Mutating a nanobody against a DUF4176 domain-containing protein

The target, a DUF4176 domain-containing protein from Bacillota (possibly a single domain of it): MWNGLLPVGSIVMLEGGNERLMIIGNCIVKEADHSKIFDYAGCLFPTGYKDADHIYMFNREKISRVYCVGYLDDEADGWLDKMEDNLKGLRDGTIKVDL

The starting nanobody: QVQLQESGGGLVQPGGSLRLSCAASGRTSSNVTAGWFRQAPGKGREFVASIIWSIGSTDYTDSVKGRFTISRDNAKNTMYLQMNNLKPEDTATYYCARSKDAYDGLEASDYDHWGQGTQVTVSS

The site combined target strand residues, including Leu14, Leu21, Tyr56 and Met57, with loops carrying Glu15 to Glu19, Lys30, Lys36, Asp53 and His54, and with Lys62 on a helix. Residues are numbered sequentially along each chain, without an antibody numbering scheme.

In the starting model, the binder's CDR2 lay along the target's Glu15 to Glu19 loop and against its Leu14, Leu21 and Tyr56. In CDR3, binder Ala102 and Tyr103 rested on target Tyr56 and Met57 respectively, while binder Asp101 and Asp110 formed salt bridges with target Lys30 and Lys36. CDR1 reached target Asp53 through Asn31.

A script chose the mutations, and each round tested one on the running best. All structures and binding outcomes were predicted by computation, and none was measured.

Round 1 introduced S57A in CDR2. One would expect this variant to bind the target more tightly than the starting design. Binder Ser57 had rested against target Leu14 and hydrogen-bonded to the backbone of target Glu15. Alanine kept the leucine contact and gave up the bond. A hydroxyl must shed water to enter an interface, and its hydrogen bond may not have repaid that cost beside a nonpolar neighbor. S57A was carried forward.

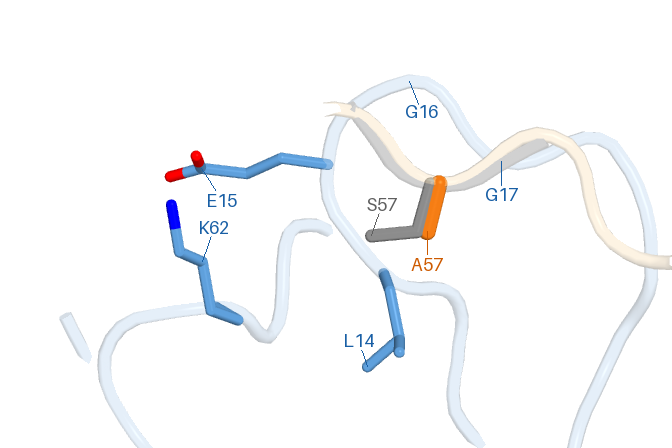
S57A beside target Leu14, Glu15, Gly16, Gly17 and Lys62, with the old side chain in gray, the new one in orange and target residues in blue. These views use one predicted model apiece and draw its polar contacts as dashes; the text counts only contacts that most of the models share.

Round 2 tried D101E in CDR3, and the predicted outcome was no real change in binding. Glutamate carries the same charge as aspartate on a slightly longer side chain, and it formed the same salt bridge with target Lys30. The flexible lysine could probably accommodate either length. The binder kept Asp101.

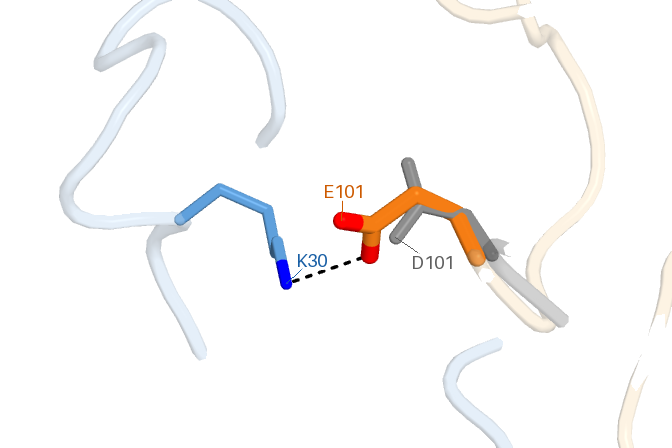
D101E shown with target Lys30.

In round 3, what T58Y did to predicted binding was leave it much as it was. Binder residue 58, in CDR2, hydrogen-bonded to target Glu15 backbone to backbone with either side chain. Tyrosine also lay against target Glu15 and Gly16, and its backbone bonded to target Lys62. These additions brought no evident benefit, so Thr58 stayed.

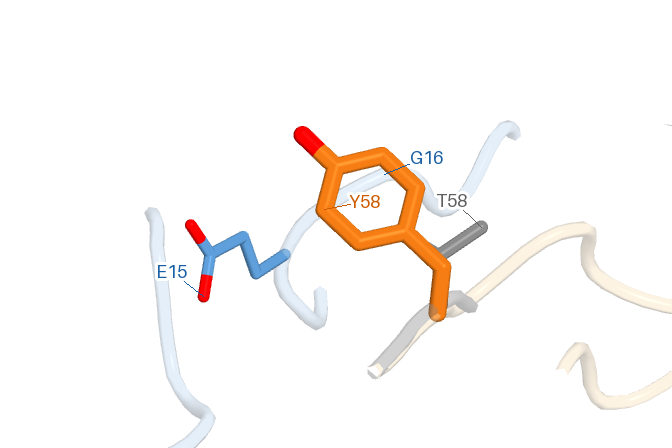
T58Y beside target Glu15 and Gly16.

Round 4 assessed A102L in CDR3, and the variant was predicted to bind far more strongly than the running best. Binder Ala102 had touched only target Tyr56. Leucine kept that contact, reached target His54 and made a main-chain hydrogen bond with the backbone of target Met57. Binder Asn31 also came to rest on target His54. The larger nonpolar side chain plausibly filled space beside the aromatic rings and settled the loop where the backbones could pair. A102L joined S57A in the running best.

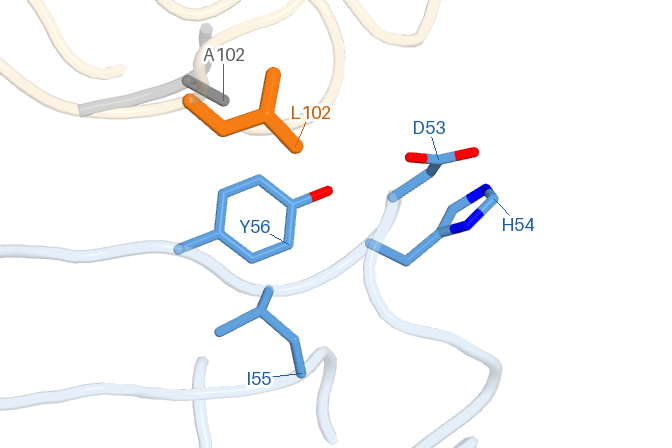
A102L with target Asp53, His54, Ile55 and Tyr56.

Round 5 applied D101E to this new background. So mutated, the binder would be expected to bind about as strongly as before. The salt bridge to target Lys30 again formed with either acid, suggesting that the neighboring leucine had created no need for a longer reach. The mutation was not kept.

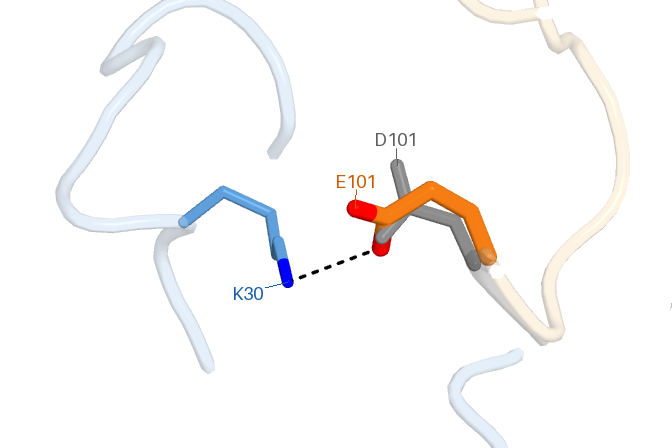
The binder's D101E mutation next to target Lys30.

Round 6 moved to CDR1 with S30D. One would expect this variant to bind about as tightly as the running best. Neither serine nor aspartate at binder position 30 made a lasting contact with the target, so the added charge had no partner there. Ser30 remained.

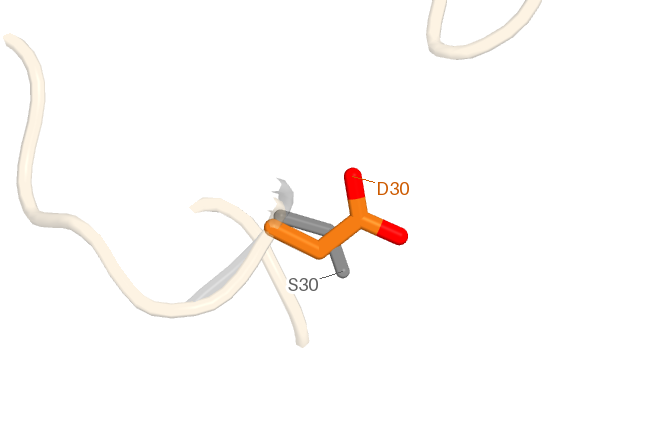
S30D, with no target residue near enough to be drawn.

Round 7 tested D101Y, and the computed outcome was no appreciable change in binding. Tyrosine gave up the salt bridge to target Lys30 and found no stable contact in its place. Binder Leu102 also lost touch with target His54, as did binder Asp104 with target Lys62. The bridge apparently contributed little, as can happen when water competes for both charges. The result also suggests that the benefit of Leu102 did not rest on His54 alone. The running best was unchanged.

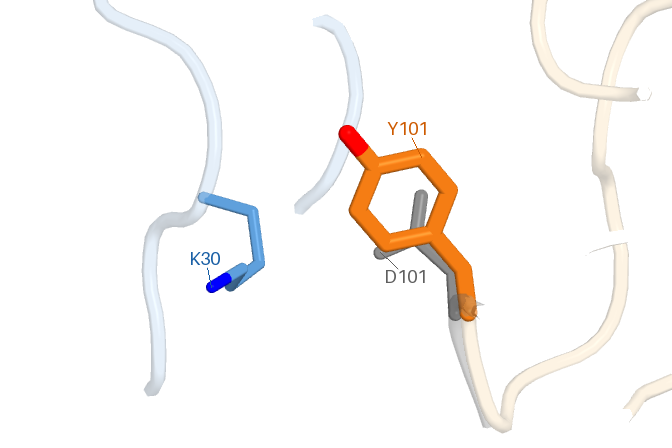
D101Y shown with target Lys30.

In round 8, what L106T did to predicted binding was strengthen it. This CDR3 position had no persistent contact with the target as either leucine or threonine, and elsewhere binder Asp104 stopped resting against target Lys62. The contacts do not explain the gain. A smaller, more polar, beta-branched residue might have altered the loop's preferred shape, but that is conjecture. L106T was carried forward with S57A and A102L.

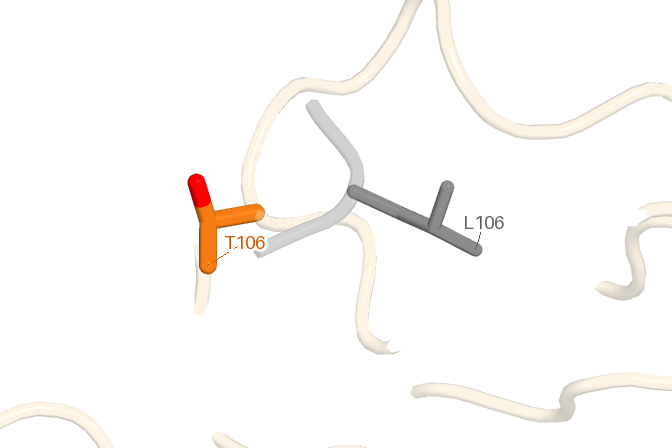
L106T, with the old binder laid onto the new pose and no target residue close enough to be drawn.

Round 9 assessed D101E with Thr106 in place, and the variant was predicted to bind about as strongly as the running best. Glutamate preserved the salt bridge to target Lys30, while binder Tyr103 lost its contact with that lysine at no apparent cost. Asp101 was retained.

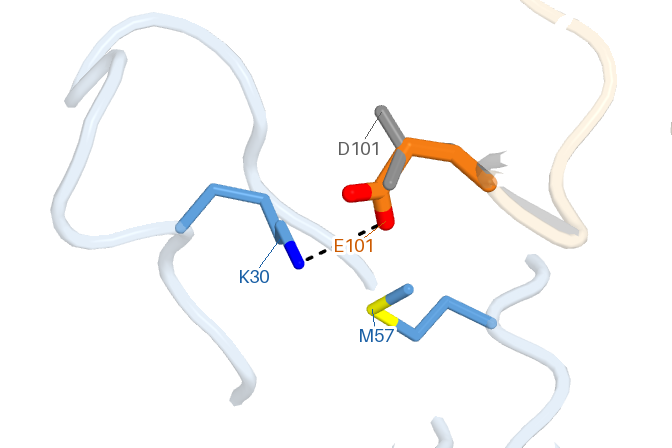
D101E with target Lys30 and Met57.

Round 10 made D110G in CDR3. With this mutation, the binder would be expected to bind less strongly. Binder Asp110 had formed a salt bridge with target Lys36 while lying near the like charge of target Asp33. Glycine removed both the attraction and the possible repulsion, and the result suggests that the attraction mattered more. Glycine may also have loosened the loop. The mutation was discarded.

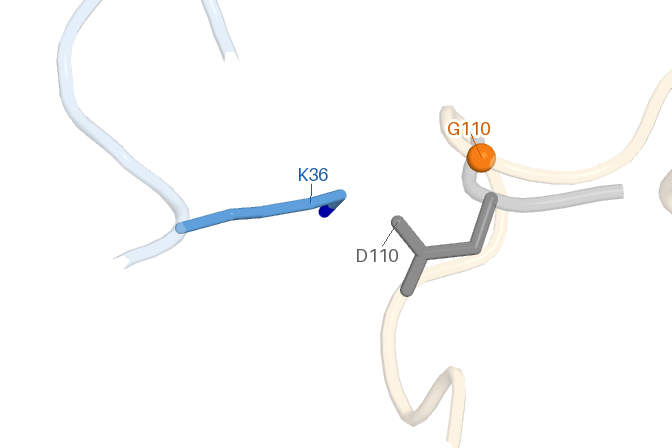
D110G shown with target Lys36.

Round 11 returned to S30D. One would expect the variant to hold the target about as tightly as the running best did. Binder position 30 still made no sustained contact with either side chain, so the change in CDR3 had evidently not brought it into play. Serine stayed.

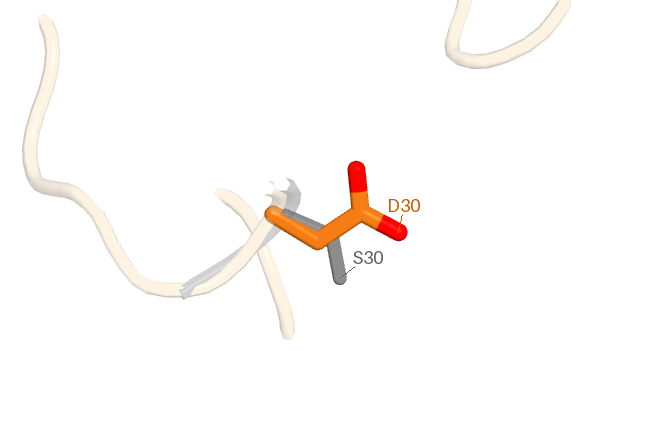
The binder's S30D mutation, with no target residue within drawing range.

Round 12 introduced I55F in CDR2, and the predicted outcome was a large loss of binding. Binder Ile55 had nestled against target Glu19, Leu21 and Tyr56, with its backbone hydrogen-bonded to that of target Asn18. The phenylalanine variant could not be placed reliably on the target, so its contacts are unknown. A reasonable inference is that a space suited to a compact, branched side chain could not take a broad, rigid ring, although both are hydrophobic. The binder kept Ile55.

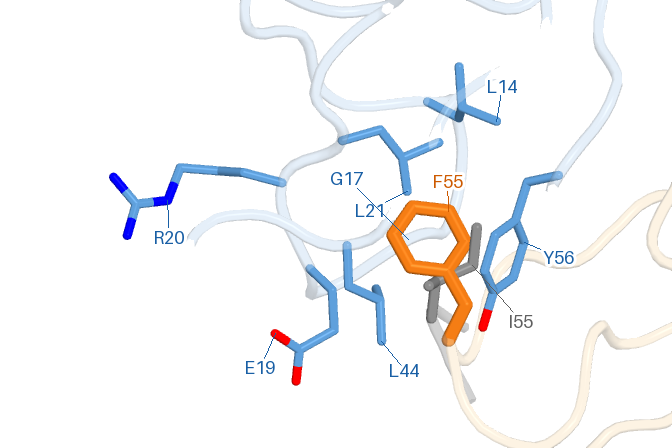
I55F among target residues including Leu14, Glu19, Leu21, Leu44 and Tyr56.

In round 13, what A34M did to modelled binding was leave it essentially as it stood. Neither residue at this CDR1 position engaged the target consistently. Nearby, binder Asn31 traded its hydrogen bond to the backbone of target Asp53 for one to target His54, apparently an even exchange. A34M was not adopted.

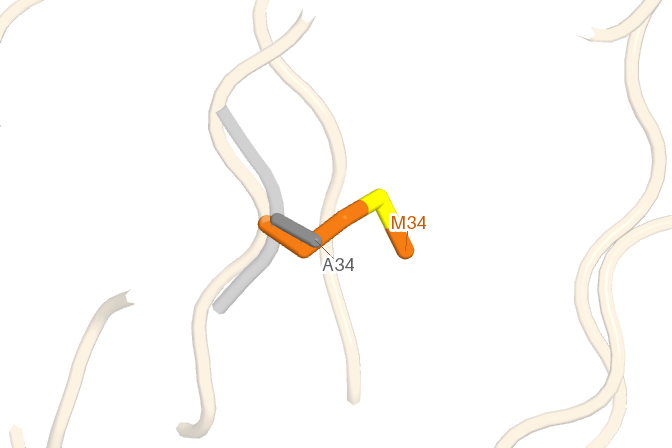
A34M, with no target residue close enough to appear.

Round 14 assessed D112E in CDR3, and the variant was computed to bind about as strongly as the running best. The charge was conserved, and neither acid had a regular partner on the target. Binder Tyr103 lost contact with target Lys30, again without evident penalty. Asp112 remained.

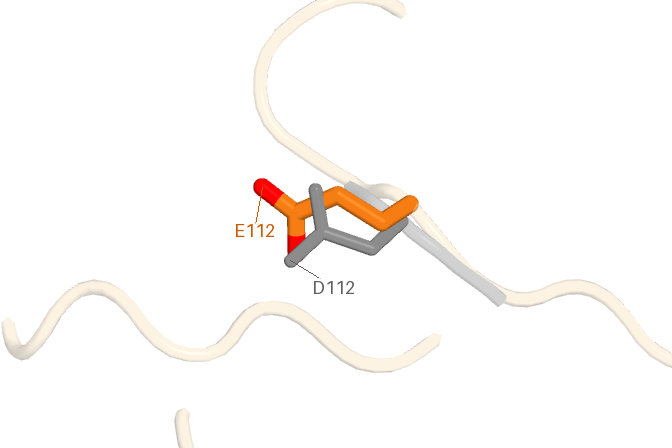
D112E, with no target residue near enough to be shown.

Round 15 made D110V. Mutated this way, the binder would be expected to bind far less strongly. Valine only grazed target Lys36, where aspartate had formed a salt bridge. Binder Tyr103 also parted from target Lys30, although that had been tolerated in rounds 9 and 14. Together with D110G, the result points to the lost charge pair as the shared cause. Valine may have fared especially badly because its branched, nonpolar side chain suited neither the charged surroundings nor the loop's shape. Asp110 was kept.

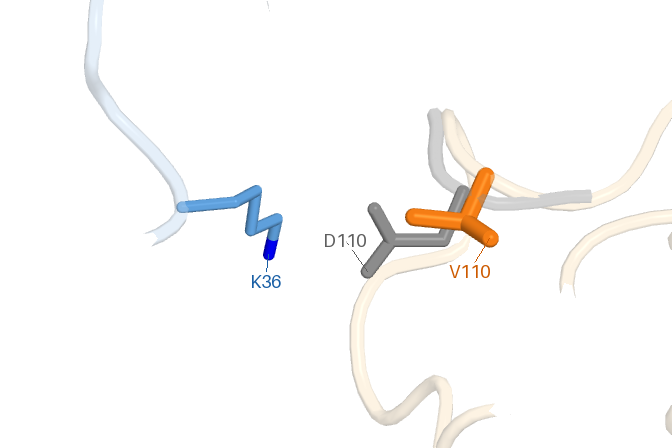
D110V shown with target Lys36.

Round 16 tried A57N. One would expect this variant to bind more weakly than the running best. Asparagine kept alanine's contact with target Leu14 and restored the hydrogen bond to the backbone of target Glu15 that serine had once made. Both polar residues thus formed that bond, and both fared worse than alanine, which suggests that a small nonpolar fit was worth more here. Ala57 stayed.

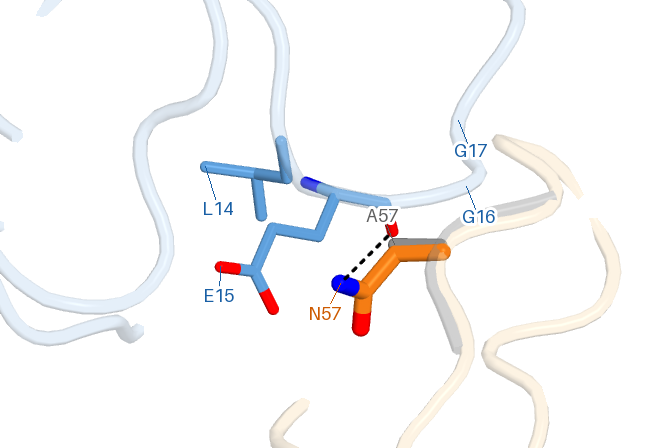
A57N beside target Leu14, Glu15, Gly16 and Gly17.

Round 17 tested G56L in CDR2, and the predicted outcome was no real change in binding. Binder Gly56 had only brushed target Gly16, Gly17 and Asn18, whereas leucine leaned on Asn18. There was evidently room for a side chain, but this polar loop probably offered little hydrophobic surface to bury. The mutation was left behind.

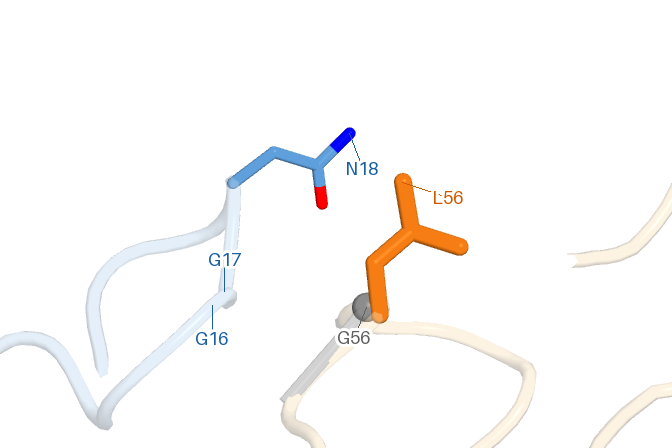
G56L with target Gly16, Gly17 and Asn18.

In round 18, what G56T did to computed binding was leave it about the same. In place of glycine's glancing contacts, threonine lay against target Asn18 and hydrogen-bonded to the backbone at target Gly16 and Asn18. Binder Asn31 also gained a hydrogen bond to target His54. The new bonds may simply have replaced bonds to water, for little net return. Gly56 was retained.

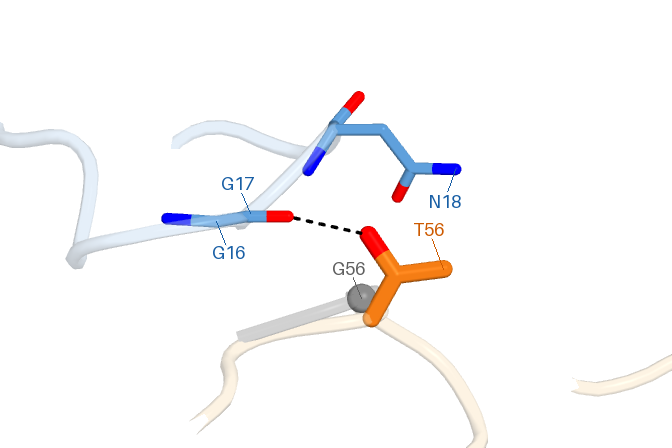
G56T with target Gly16, Gly17 and Asn18.

Round 19 assessed S54Q in CDR2, and the variant was predicted to bind about as strongly as the running best. Binder Ser54 had hydrogen-bonded to target Tyr56. The longer glutamine lost that bond and merely skimmed target Asn18, Glu19, Leu44 and Tyr56. Either the bond was worth little or the light contacts made up for it. Ser54 stayed.

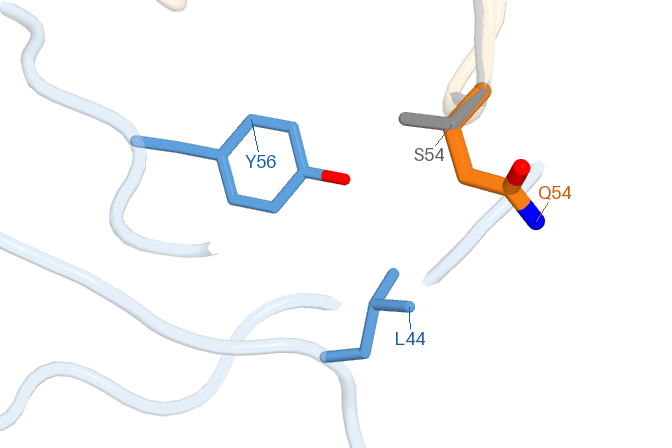
S54Q beside target Leu44 and Tyr56.

The best design overall was S57A/A102L/L106T, predicted to bind far more strongly than the starting nanobody, with a confidently modelled interface. Its sequence: QVQLQESGGGLVQPGGSLRLSCAASGRTSSNVTAGWFRQAPGKGREFVASIIWSIGATDYTDSVKGRFTISRDNAKNTMYLQMNNLKPEDTATYYCARSKDLYDGTEASDYDHWGQGTQVTVSS

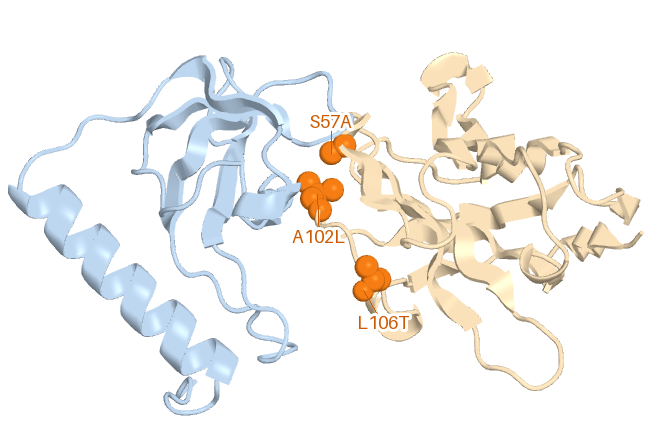
The whole final complex, with the target in pale blue, the binder in pale orange and the side chains of S57A/A102L/L106T as orange spheres.

Taken together, the predictions favored a binder that met the target's strand residues with nonpolar side chains of well-matched size. Leucine at binder position 102 gave the largest predicted gain, and in the final model it lay over target His54, Ile55 and Tyr56 while pairing its backbone with target Met57. Binder position 55 favored isoleucine against target Leu21 and Tyr56, and position 57 favored alanine against target Leu14. Away from direct contact, threonine was preferred to leucine at binder position 106.

The predictions also favored an aspartate at binder position 110, facing target Lys36, whereas the salt bridge from binder position 101 to target Lys30 appeared dispensable. In the final model, binder Asp59 and Asp104 paired with target Lys62, binder Glu107 paired with target Lys36, and binder Tyr103 sat against target Lys30, Phe38 and Met57. Those binder positions were never mutated, so their individual worth is unknown.

Extra contacts from binder positions 56 and 58 earned nothing evident, nor did the changes at 30, 34, 54 and 112. The choices to avoid, on these predictions, were a bulky aromatic ring at binder position 55, a polar side chain at 57, and giving up the negative charge at 110.